The target, a glutaredoxin family protein from Glutamicibacter: MSKLVTLYTKPGSCGQCTSTRRSLDGAKIPYQEIVVNPSDKQSIDELKLIAKKLGEPETMPYVMVLDLDTEDTDGWFGYRPDKIDALELEIAGMPGGQE

The starting binder, an antibody Fv: VH: EVQLVESGGGLVQPGGSLRLSCAASGFTFSDHVMNWVRQAPGKGLEWVGEIDSTKYTTTTHYAESVKGRFTISRDDSKNSLYLQMNSLKTEDTAVYYCARGDQDEEDGVIYYLGLDPWGQGTTVTVSS VL: DIVMTQTPLSLSVTPGQPASISCKSSQSLDVFSDSKDLNWVLQKPGQSPQRLIYEISNRASGVPDRFSGSGSGTDFTLKISRVEAEDVGVYYCMQTLSPQTFGQGTKLEIK

In silico complex, binder last:
């Protein structure tokens, strides 16, 4: 059993998106990427509500982590190498954790 | 010295094809997003498309006006950027520039600093 | 596509006087709290374009401090505090929130 990682990015220039992709790839954490159109007001408003719920800044990317066993979701906004490192260790310590 | 040199421009009939090249030097080519920008005679700048670094999942993005007709590719072993133009139209007549997506890195975070440098351009004329 | 509209399209300035160029986007560029998705590019007569300002207000290396960029939302401005002869050319704004688009350009001339 494992985590499902979804990376929400913007289509224009996004250095934190690039840094996050690099760190996820380096940690060998597979992810699905969803590029969010900035003109899609509904999607943008939903992301902003998530940021508010998490107490996080409204910056891209948004990284969503779904625990496939518990169905709990967690996540963060922006480039968070501390979170990626913690996720890497968590995946390695779990049965079925894959790179 | 960071340098970009375009080549491959010329005269082509509507419906024809042409391939442009951009030779890069003076920087780590494989690290950077590369862009094509064009300028029709007497007109302003129009972004054509980009190709991301090959260190990640390589992606391309295109302006709607060229999507499906133009293909951007890169060969990092030759420090070269390419633009394959098919089904050319008279409105594709322009000077074509390659431009580097400049970047800096601080504490693992990449910052995009705009397009720098630009090449000198290569002229494509689509006329019957 | 995000449409960038520049005003004026042409500007004639006496040397030593200020100049101001407006750039307006068809939608807000302040979608995210760290968004700075507006650049300025200069094309001098007979030359390739060159980077001038990135991330709204940061001057590229070698750009004199008489150039300044500002703005937010849909409204952005490039100011030249004292125009010099070397400043002639066409100025373009460019958004990077979405696939890139340029304004139409503003031609600056010395009168």
């Amino acid at each position: 059993m494992s985590k499902l990682v979804t990376l929400y990015t913007k289509p224009g220039s996004c250095g934190q998106c690039t840094s996050t992709r690099r760190s996820l790839d380096g940690a060998k954490i597979p992810y699905q990427e969803i590029v969010v159109n900035p003109s899609d007001k509904q999607s943008i408003d939903e992301l902003k509500l998530i940021a508010k719920k998490l107490g996080e800044p409204e910056t891209m990317p948004y990284v969503m982590v779904l625990d496939l066993d518990t169905e709990d979701t967690d996540g963060w906004f922006g480039y968070r190498p501390d979170k990626i490192d913690a996720l890497e260790l968590e995946i390695a310590g779990m049965p079925g954790g894959q790179e | 010295e960071v340098q970009l040199v375009e080549s491959g421009g010329g005269l082509v009939q509507p419906g024809g094809s042409l391939r442009l090249s951009c030779a890069a030097s003076g920087f780590t080519f494989s690290d950077h997003v590369m862009n094509w920008v064009r300028q029709a005679p007497g007109k302003g700048l129009e972004w054509v498309g980009e190709i991301d670094s090959t260190k990640y999942t390589t992606t391309t993005h295109y302006a709607e006006s060229v999507k499906g007709r133009f293909t951007i590719s890169r060969d990092d072993s030759k420090n070269s950027l390419y633009l394959q133009m098919n089904s050319l139209k008279t409105e594709d007549t322009a000077v074509y520039y390659c431009a580097r997506g400049d970047q800096d890195e601080e504490d693992g975070v990449i910052y995009y600093l705009g397009l720098d440098p630009w090449g000198q351009g290569t002229t494509v004329t689509v006329s019957s | 596509d995000i449409v960038m509209t520049q005003t004026p399209l042409s500007l004639s300035v006496t040397p030593g006087q200020p100049a101001s160029i407006s750039c307006k986007s068809s939608q807000s560029l302040d979608v995210f709290s760290d968004s700075k998705d507006l650049n300025w590019v200069l094309q001098k007569p007979g030359q390739s374009p060159q980077r001038l300002i990135y991330e709204i207000s940061n001057r590229a290396s070698g750009v004199p401090d008489r150039f300044s960029g500002s703005g937010s939302g849909t409204d952005f401005t490039l100011k030249i505090s004292r125009v010099e002869a070397e400043d002639v050319g066409v100025y373009y704004c460019m958004q990077t929130l979405s696939p890139q688009t340029f304004g139409q350009g503003t031609k600056l001339e010395i009168k």

Binder residues are marked VH or VL and numbered sequentially along each chain; unmarked residues belong to the target. At the start, VH CDR3 lies against the helix bearing Gly15, Thr18, Ser19 and Arg22, VL CDR3 follows the loop from Pro11 to Ser13, and VL CDR1 reaches Lys10, Ile44 and the stretch from Glu58 to Met60. All structures and changes in binding described here come from computation, not experiment.

What does VL Ser98Asn do to the starting design? It is predicted to be harmless, with no gain, so the start remains the running best. Serine at this CDR3 position only grazes Pro11, Gly12 and Pro38, and asparagine stays just as loosely against Pro11 and Gly12. Contacts in VL CDR1 rearrange without a net effect.

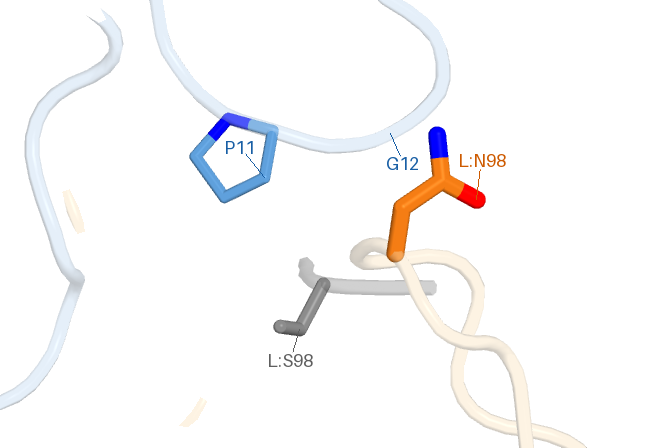
VL Ser98Asn beside Pro11 and Gly12, with the old binder laid onto the new pose, the old side chain gray, the new one orange and target residues blue. Only one of the repeated predictions is pictured each time, with dashes for its possible hydrogen bonds; the discussion ignores those that don't recur across predictions.

How does VH Val109Asn + VL Thr96His fare? Predicted affinity is far lower, and the pair is dropped. In the running best, VH Val109 rests on Tyr79, while VL Thr96 and Ser13 hydrogen-bond backbone to backbone. The variant cannot be placed reliably on the target. A polar amide may suit the aromatic ring poorly, or histidine may crowd the backbone pairing.

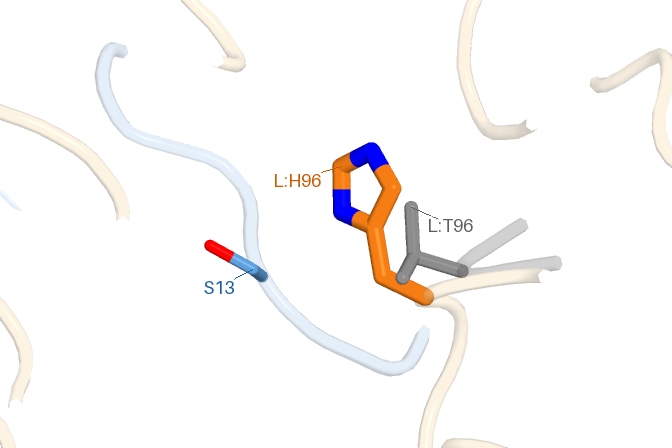
VL Thr96His, shown with target Ser13.

What comes of VH Val33Ile + VH Tyr112Leu? This design is expected to be a stronger binder and becomes the running best. VH Ile33, in CDR1, just reaches Thr18 and Arg22, where valine has no lasting contact. VH Leu112, in CDR3, gives up tyrosine's hydrogen bond to Thr18 but still covers Ser13, Cys14 and Gly15. Nearby, VH Thr57 gains hydrogen bonds to Asp25. Either substitution, or both, could be responsible.

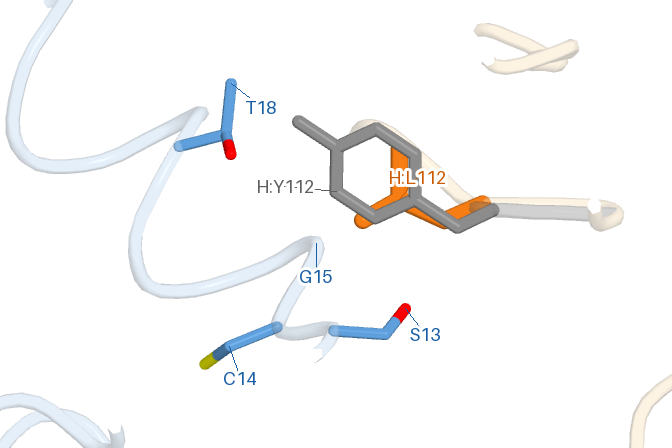
VH Tyr112Leu with target Ser13, Cys14, Gly15 and Thr18.

What is the effect of VH Thr57Asp? It is predicted to bind far more weakly and is set aside. The CDR2 threonine hydrogen-bonds to Asp25 through both backbone and side chain. No dependable pose emerges for the variant, plausibly because a hydroxyl donor gives way to a negative charge facing another.

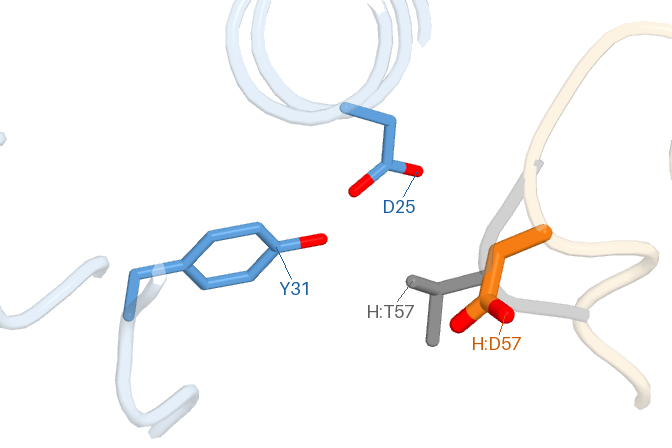
VH Thr57Asp with target Asp25 and Tyr31.

Where does VH Val109Thr + VL Ser33Glu stand? It scores far below the running best and is not kept. Beforehand, VH Val109 leans on Tyr79 and VL Ser33 hydrogen-bonds to the backbone of Glu58; afterward, the binding geometry is uncertain. Glutamate may be repelled by Glu58, or threonine may weaken a nonpolar contact, and the trial cannot separate the two.

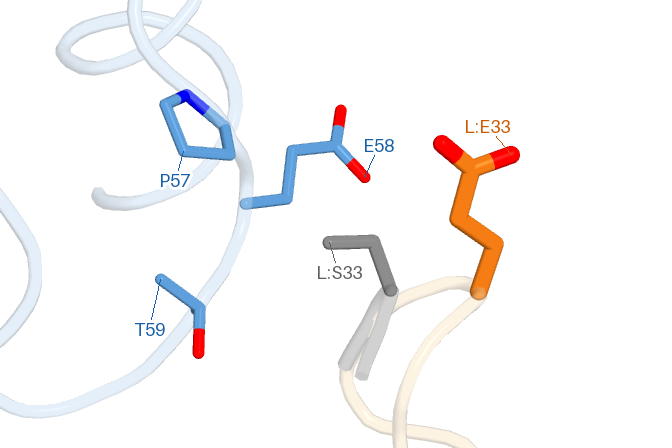
VL Ser33Glu near target Pro57, Glu58 and Thr59, with the variant laid onto the earlier design's pose.

What happens with VL Gln100Lys? The substitution is predicted to be very harmful, so glutamine stays. This CDR3 residue has no stable contact with the target, yet the lysine variant has no trustworthy placement. The contacts do not explain the loss.

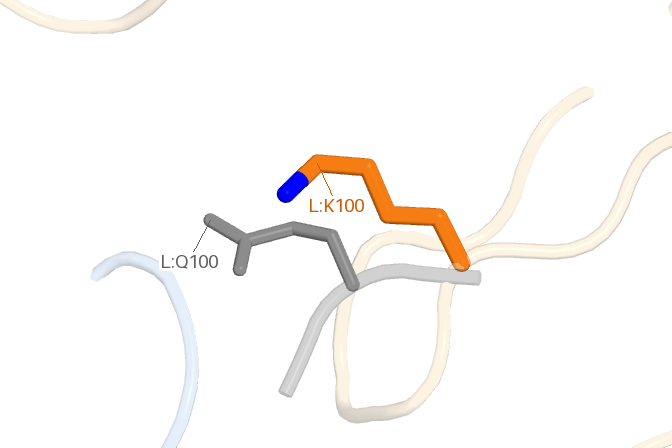
VL Gln100Lys, with no target residue close enough to draw.

How does VH Leu112Tyr + VL Ser33Thr compare? It is expected to be a weaker binder, and the running best stands. Tyrosine recovers its hydrogen bond to Thr18, but VL Thr33 loses serine's backbone pairing and packing with Glu58. The salt bridge from VH Asp52 to Arg22 also goes. These losses may outweigh the restored bond, though neither substitution can be blamed alone.

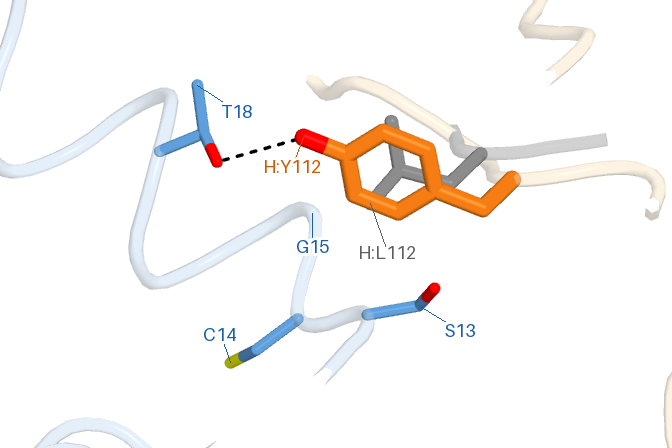
VH Leu112Tyr with target Ser13, Cys14, Gly15 and Thr18.

What does VL Phe32Glu do? Predicted affinity is much lower, and phenylalanine is retained. Its ring, in CDR1, nestles against Lys10, Ile44 and Met60, whereas the glutamate variant yields no convincing complex. Despite the charge on Lys10, this patch probably needs a broad nonpolar surface, and burying a carboxylate there would be costly.

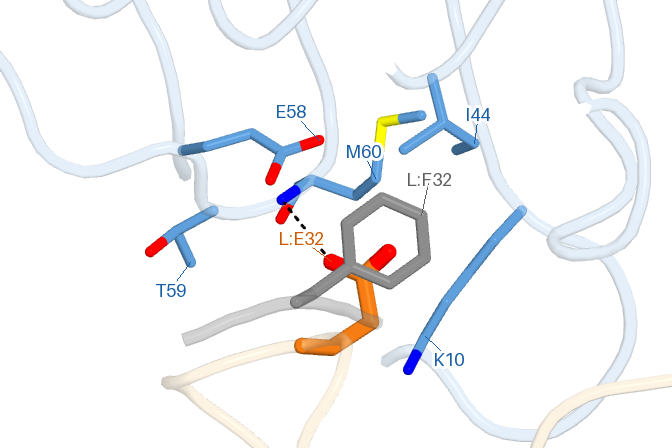
VL Phe32Glu among target Lys10, Ile44, Glu58, Thr59 and Met60.

What follows from VH Gly101Glu? The variant is predicted to bind more tightly and takes over as the running best. Neither residue at this CDR3 position holds a contact with the target, and VH Ile110 even loses its packing on Thr18, so the contacts offer no explanation. Replacing a flexible glycine might steady the loop.

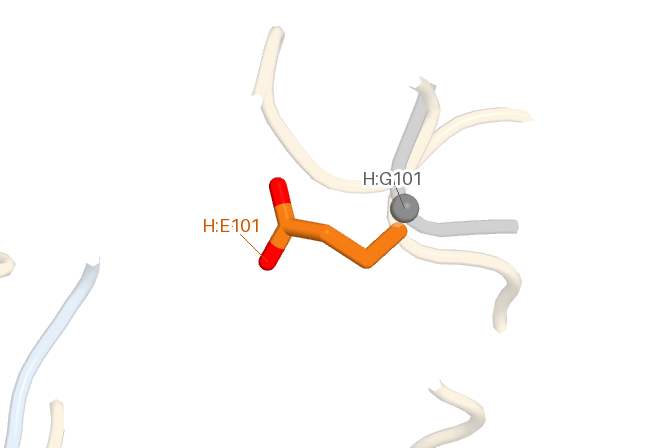
VH Gly101Glu, with no target residue near enough to show.

How does VL Val31Ala turn out? It scores far below the running best and is discarded. The CDR1 valine sits against Ile44 and hydrogen-bonds through its backbone to Lys48, while alanine only skims both. VL Asp34 also loses its bond to Gln16. A methyl group seems too small to seat this loop.

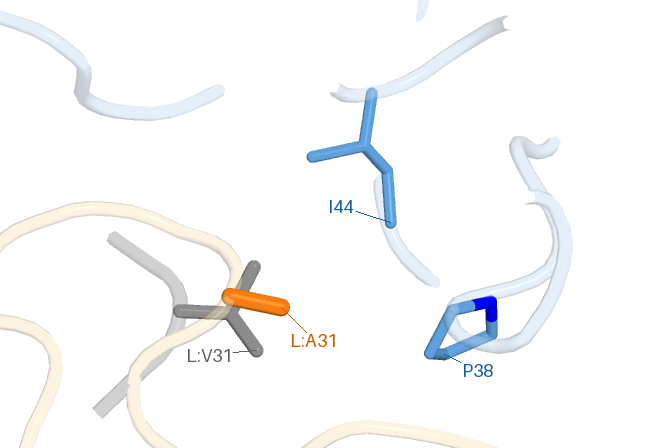
VL Val31Ala with target Pro38 and Ile44.

What about VL Pro99Val? Predicted affinity is higher, making this the running best. Valine lies against Pro11 just as the CDR3 proline does. The differences are elsewhere: VL Phe32 adds packing on Pro38 and Thr59, while VL Leu97 loses its backbone bond to Gly12. Removing proline's constraint may let the VL loops settle more favorably.

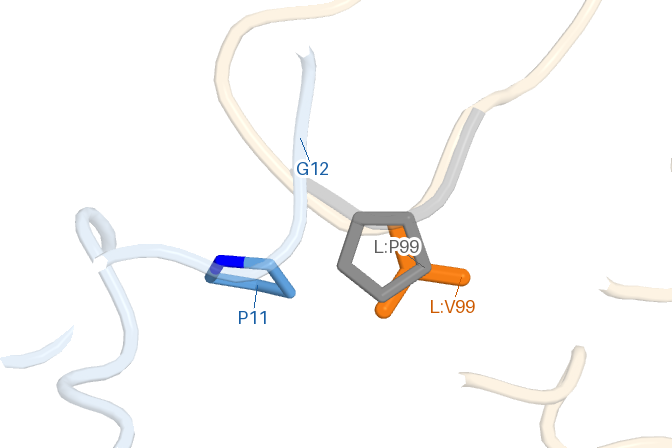
VL Pro99Val with target Pro11 and Gly12.

What results from VH Ile33Leu + VL Asp34Gln? The design is predicted to bind more weakly, and neither substitution is kept. Leucine brushes Thr18 much as isoleucine does. In VL CDR1, however, aspartate's hydrogen bonds to Gln16 and Thr59 disappear, and glutamine finds no steady partner. That makes the VL substitution the likelier cause, though it is not isolated here.

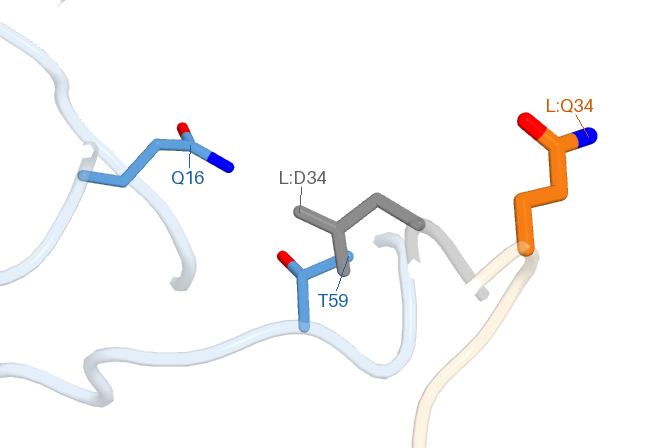
VL Asp34Gln with target Gln16 and Thr59.

How does VL Asp34Arg + VL Asp37Thr fare? It is expected to be a much weaker binder and is dropped. Arginine forfeits the bonds to Gln16 and Thr59 and merely grazes Pro57, while threonine loses the salt bridge to Lys10. New VH contacts, including a salt bridge from VH Asp52 to Arg21, apparently cannot make up for removing both acids from VL CDR1.

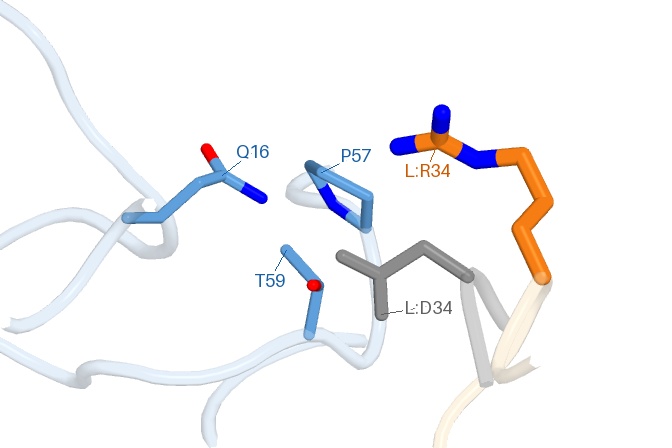
VL Asp34Arg with target Gln16, Pro57 and Thr59.

What does VL Asp34Met do by itself? It is predicted to be harmful, so aspartate stays. The hydrogen bonds to Gln16 and Thr59 vanish, methionine makes no lasting contact, and the other contacts are unchanged. Since glutamine and arginine also miss these partners, the site appears to favor a short hydrogen-bond acceptor.

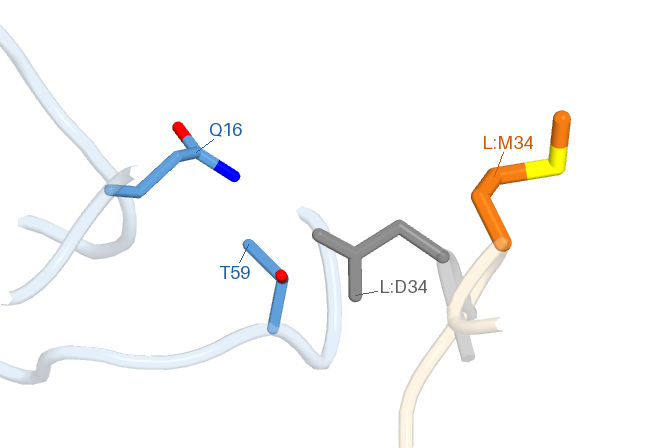
VL Asp34Met with target Gln16 and Thr59.

Where does VL Gln100Pro land? It scores about level with the running best and is not adopted. Glutamine by now lightly touches Gly12 and Ser13, and proline rests against Gly12. The amide therefore looks dispensable, suggesting that the earlier lysine result reflects that residue's charge or length.

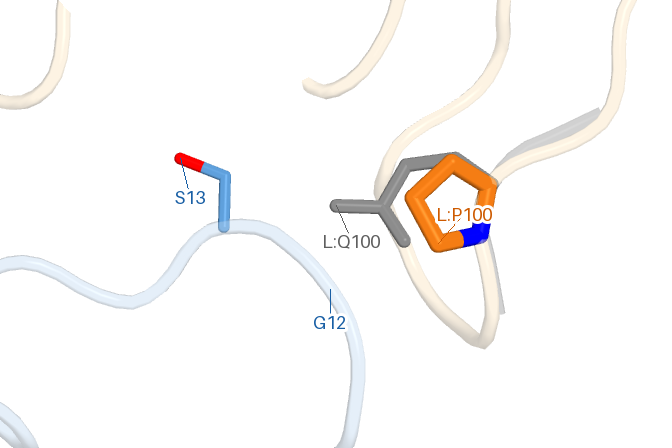
VL Gln100Pro with target Gly12 and Ser13.

What is the effect of VH Tyr56Asp? Predicted affinity is about the same, and the running best holds. The CDR2 tyrosine lies across Arg22 and Asp25, whereas aspartate scarcely reaches Asp25. The VH Thr57 backbone bond to Asp25 and the VL Asp37 salt bridge also go. VH Thr54 may compensate, as it now packs against Arg22 and Asp25 and hydrogen-bonds to the latter.

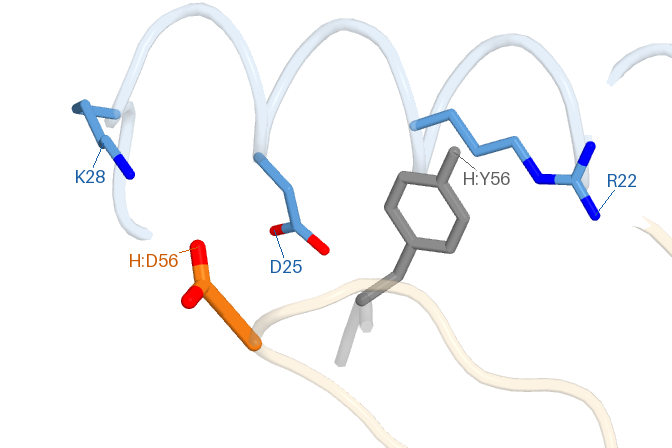
VH Tyr56Asp with target Arg22, Asp25 and Lys28.

What comes of VH Asp31Tyr + VL Ser33Lys? The pair is predicted to be harmless but no help, and is not carried forward. VH Tyr31, in CDR1, keeps the backbone bond to Arg22. VL Lys33 keeps the backbone pairing with Glu58, though serine's side-chain bond is lost. Main-chain contacts can survive a new side chain, which may explain the tolerance.

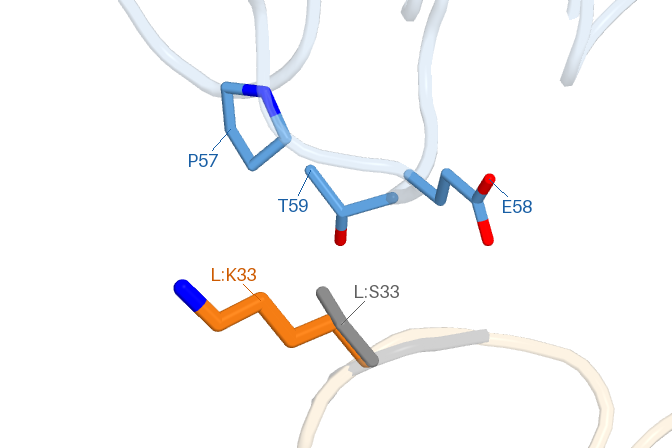
VL Ser33Lys with target Pro57, Glu58 and Thr59.

The best design overall carries VH Val33Ile + VH Gly101Glu + VH Tyr112Leu + VL Pro99Val. It is predicted to bind far more tightly than the start, with a confidently modelled interface.

Its sequence: VH: EVQLVESGGGLVQPGGSLRLSCAASGFTFSDHIMNWVRQAPGKGLEWVGEIDSTKYTTTTHYAESVKGRFTISRDDSKNSLYLQMNSLKTEDTAVYYCAREDQDEEDGVIYLLGLDPWGQGTTVTVSS VL: DIVMTQTPLSLSVTPGQPASISCKSSQSLDVFSDSKDLNWVLQKPGQSPQRLIYEISNRASGVPDRFSGSGSGTDFTLKISRVEAEDVGVYYCMQTLSVQTFGQGTKLEIK

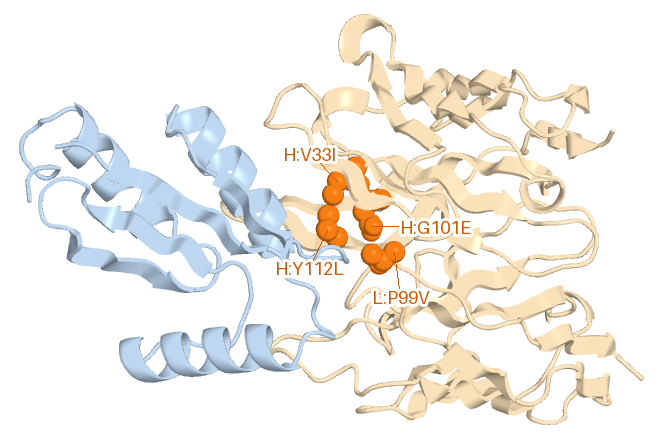
The whole final complex, with the target pale blue, the binder pale orange and side chains that differ from the start as orange spheres.

Against this target, the predictions favor a VL CDR1 that combines nonpolar packing with short polar side chains. The clearest cases are VL Val31 against Ile44, aromatic VL Phe32 among Lys10, Ile44 and Met60, and VL Asp34 bonding to Gln16 and Thr59. VL Asp37 pairs with Lys10, though its importance is less certain. In VH, they favor the hydroxyl of VH Thr57 facing Asp25. Nonpolar VH Ile33, VH Val109 and VH Leu112 have support only from paired substitutions, while VH Glu101 and VL Val99 each help alone, perhaps through loop shape. Backbone bonds to Ser13, Ser19, Arg22 and Glu58 round out the interface.

The predictions argue against acids at VH 57 or VL 32, lysine at VL 100, a smaller side chain at VL 31 and a longer one at VL 34, and more tentatively against polar residues at VH 109.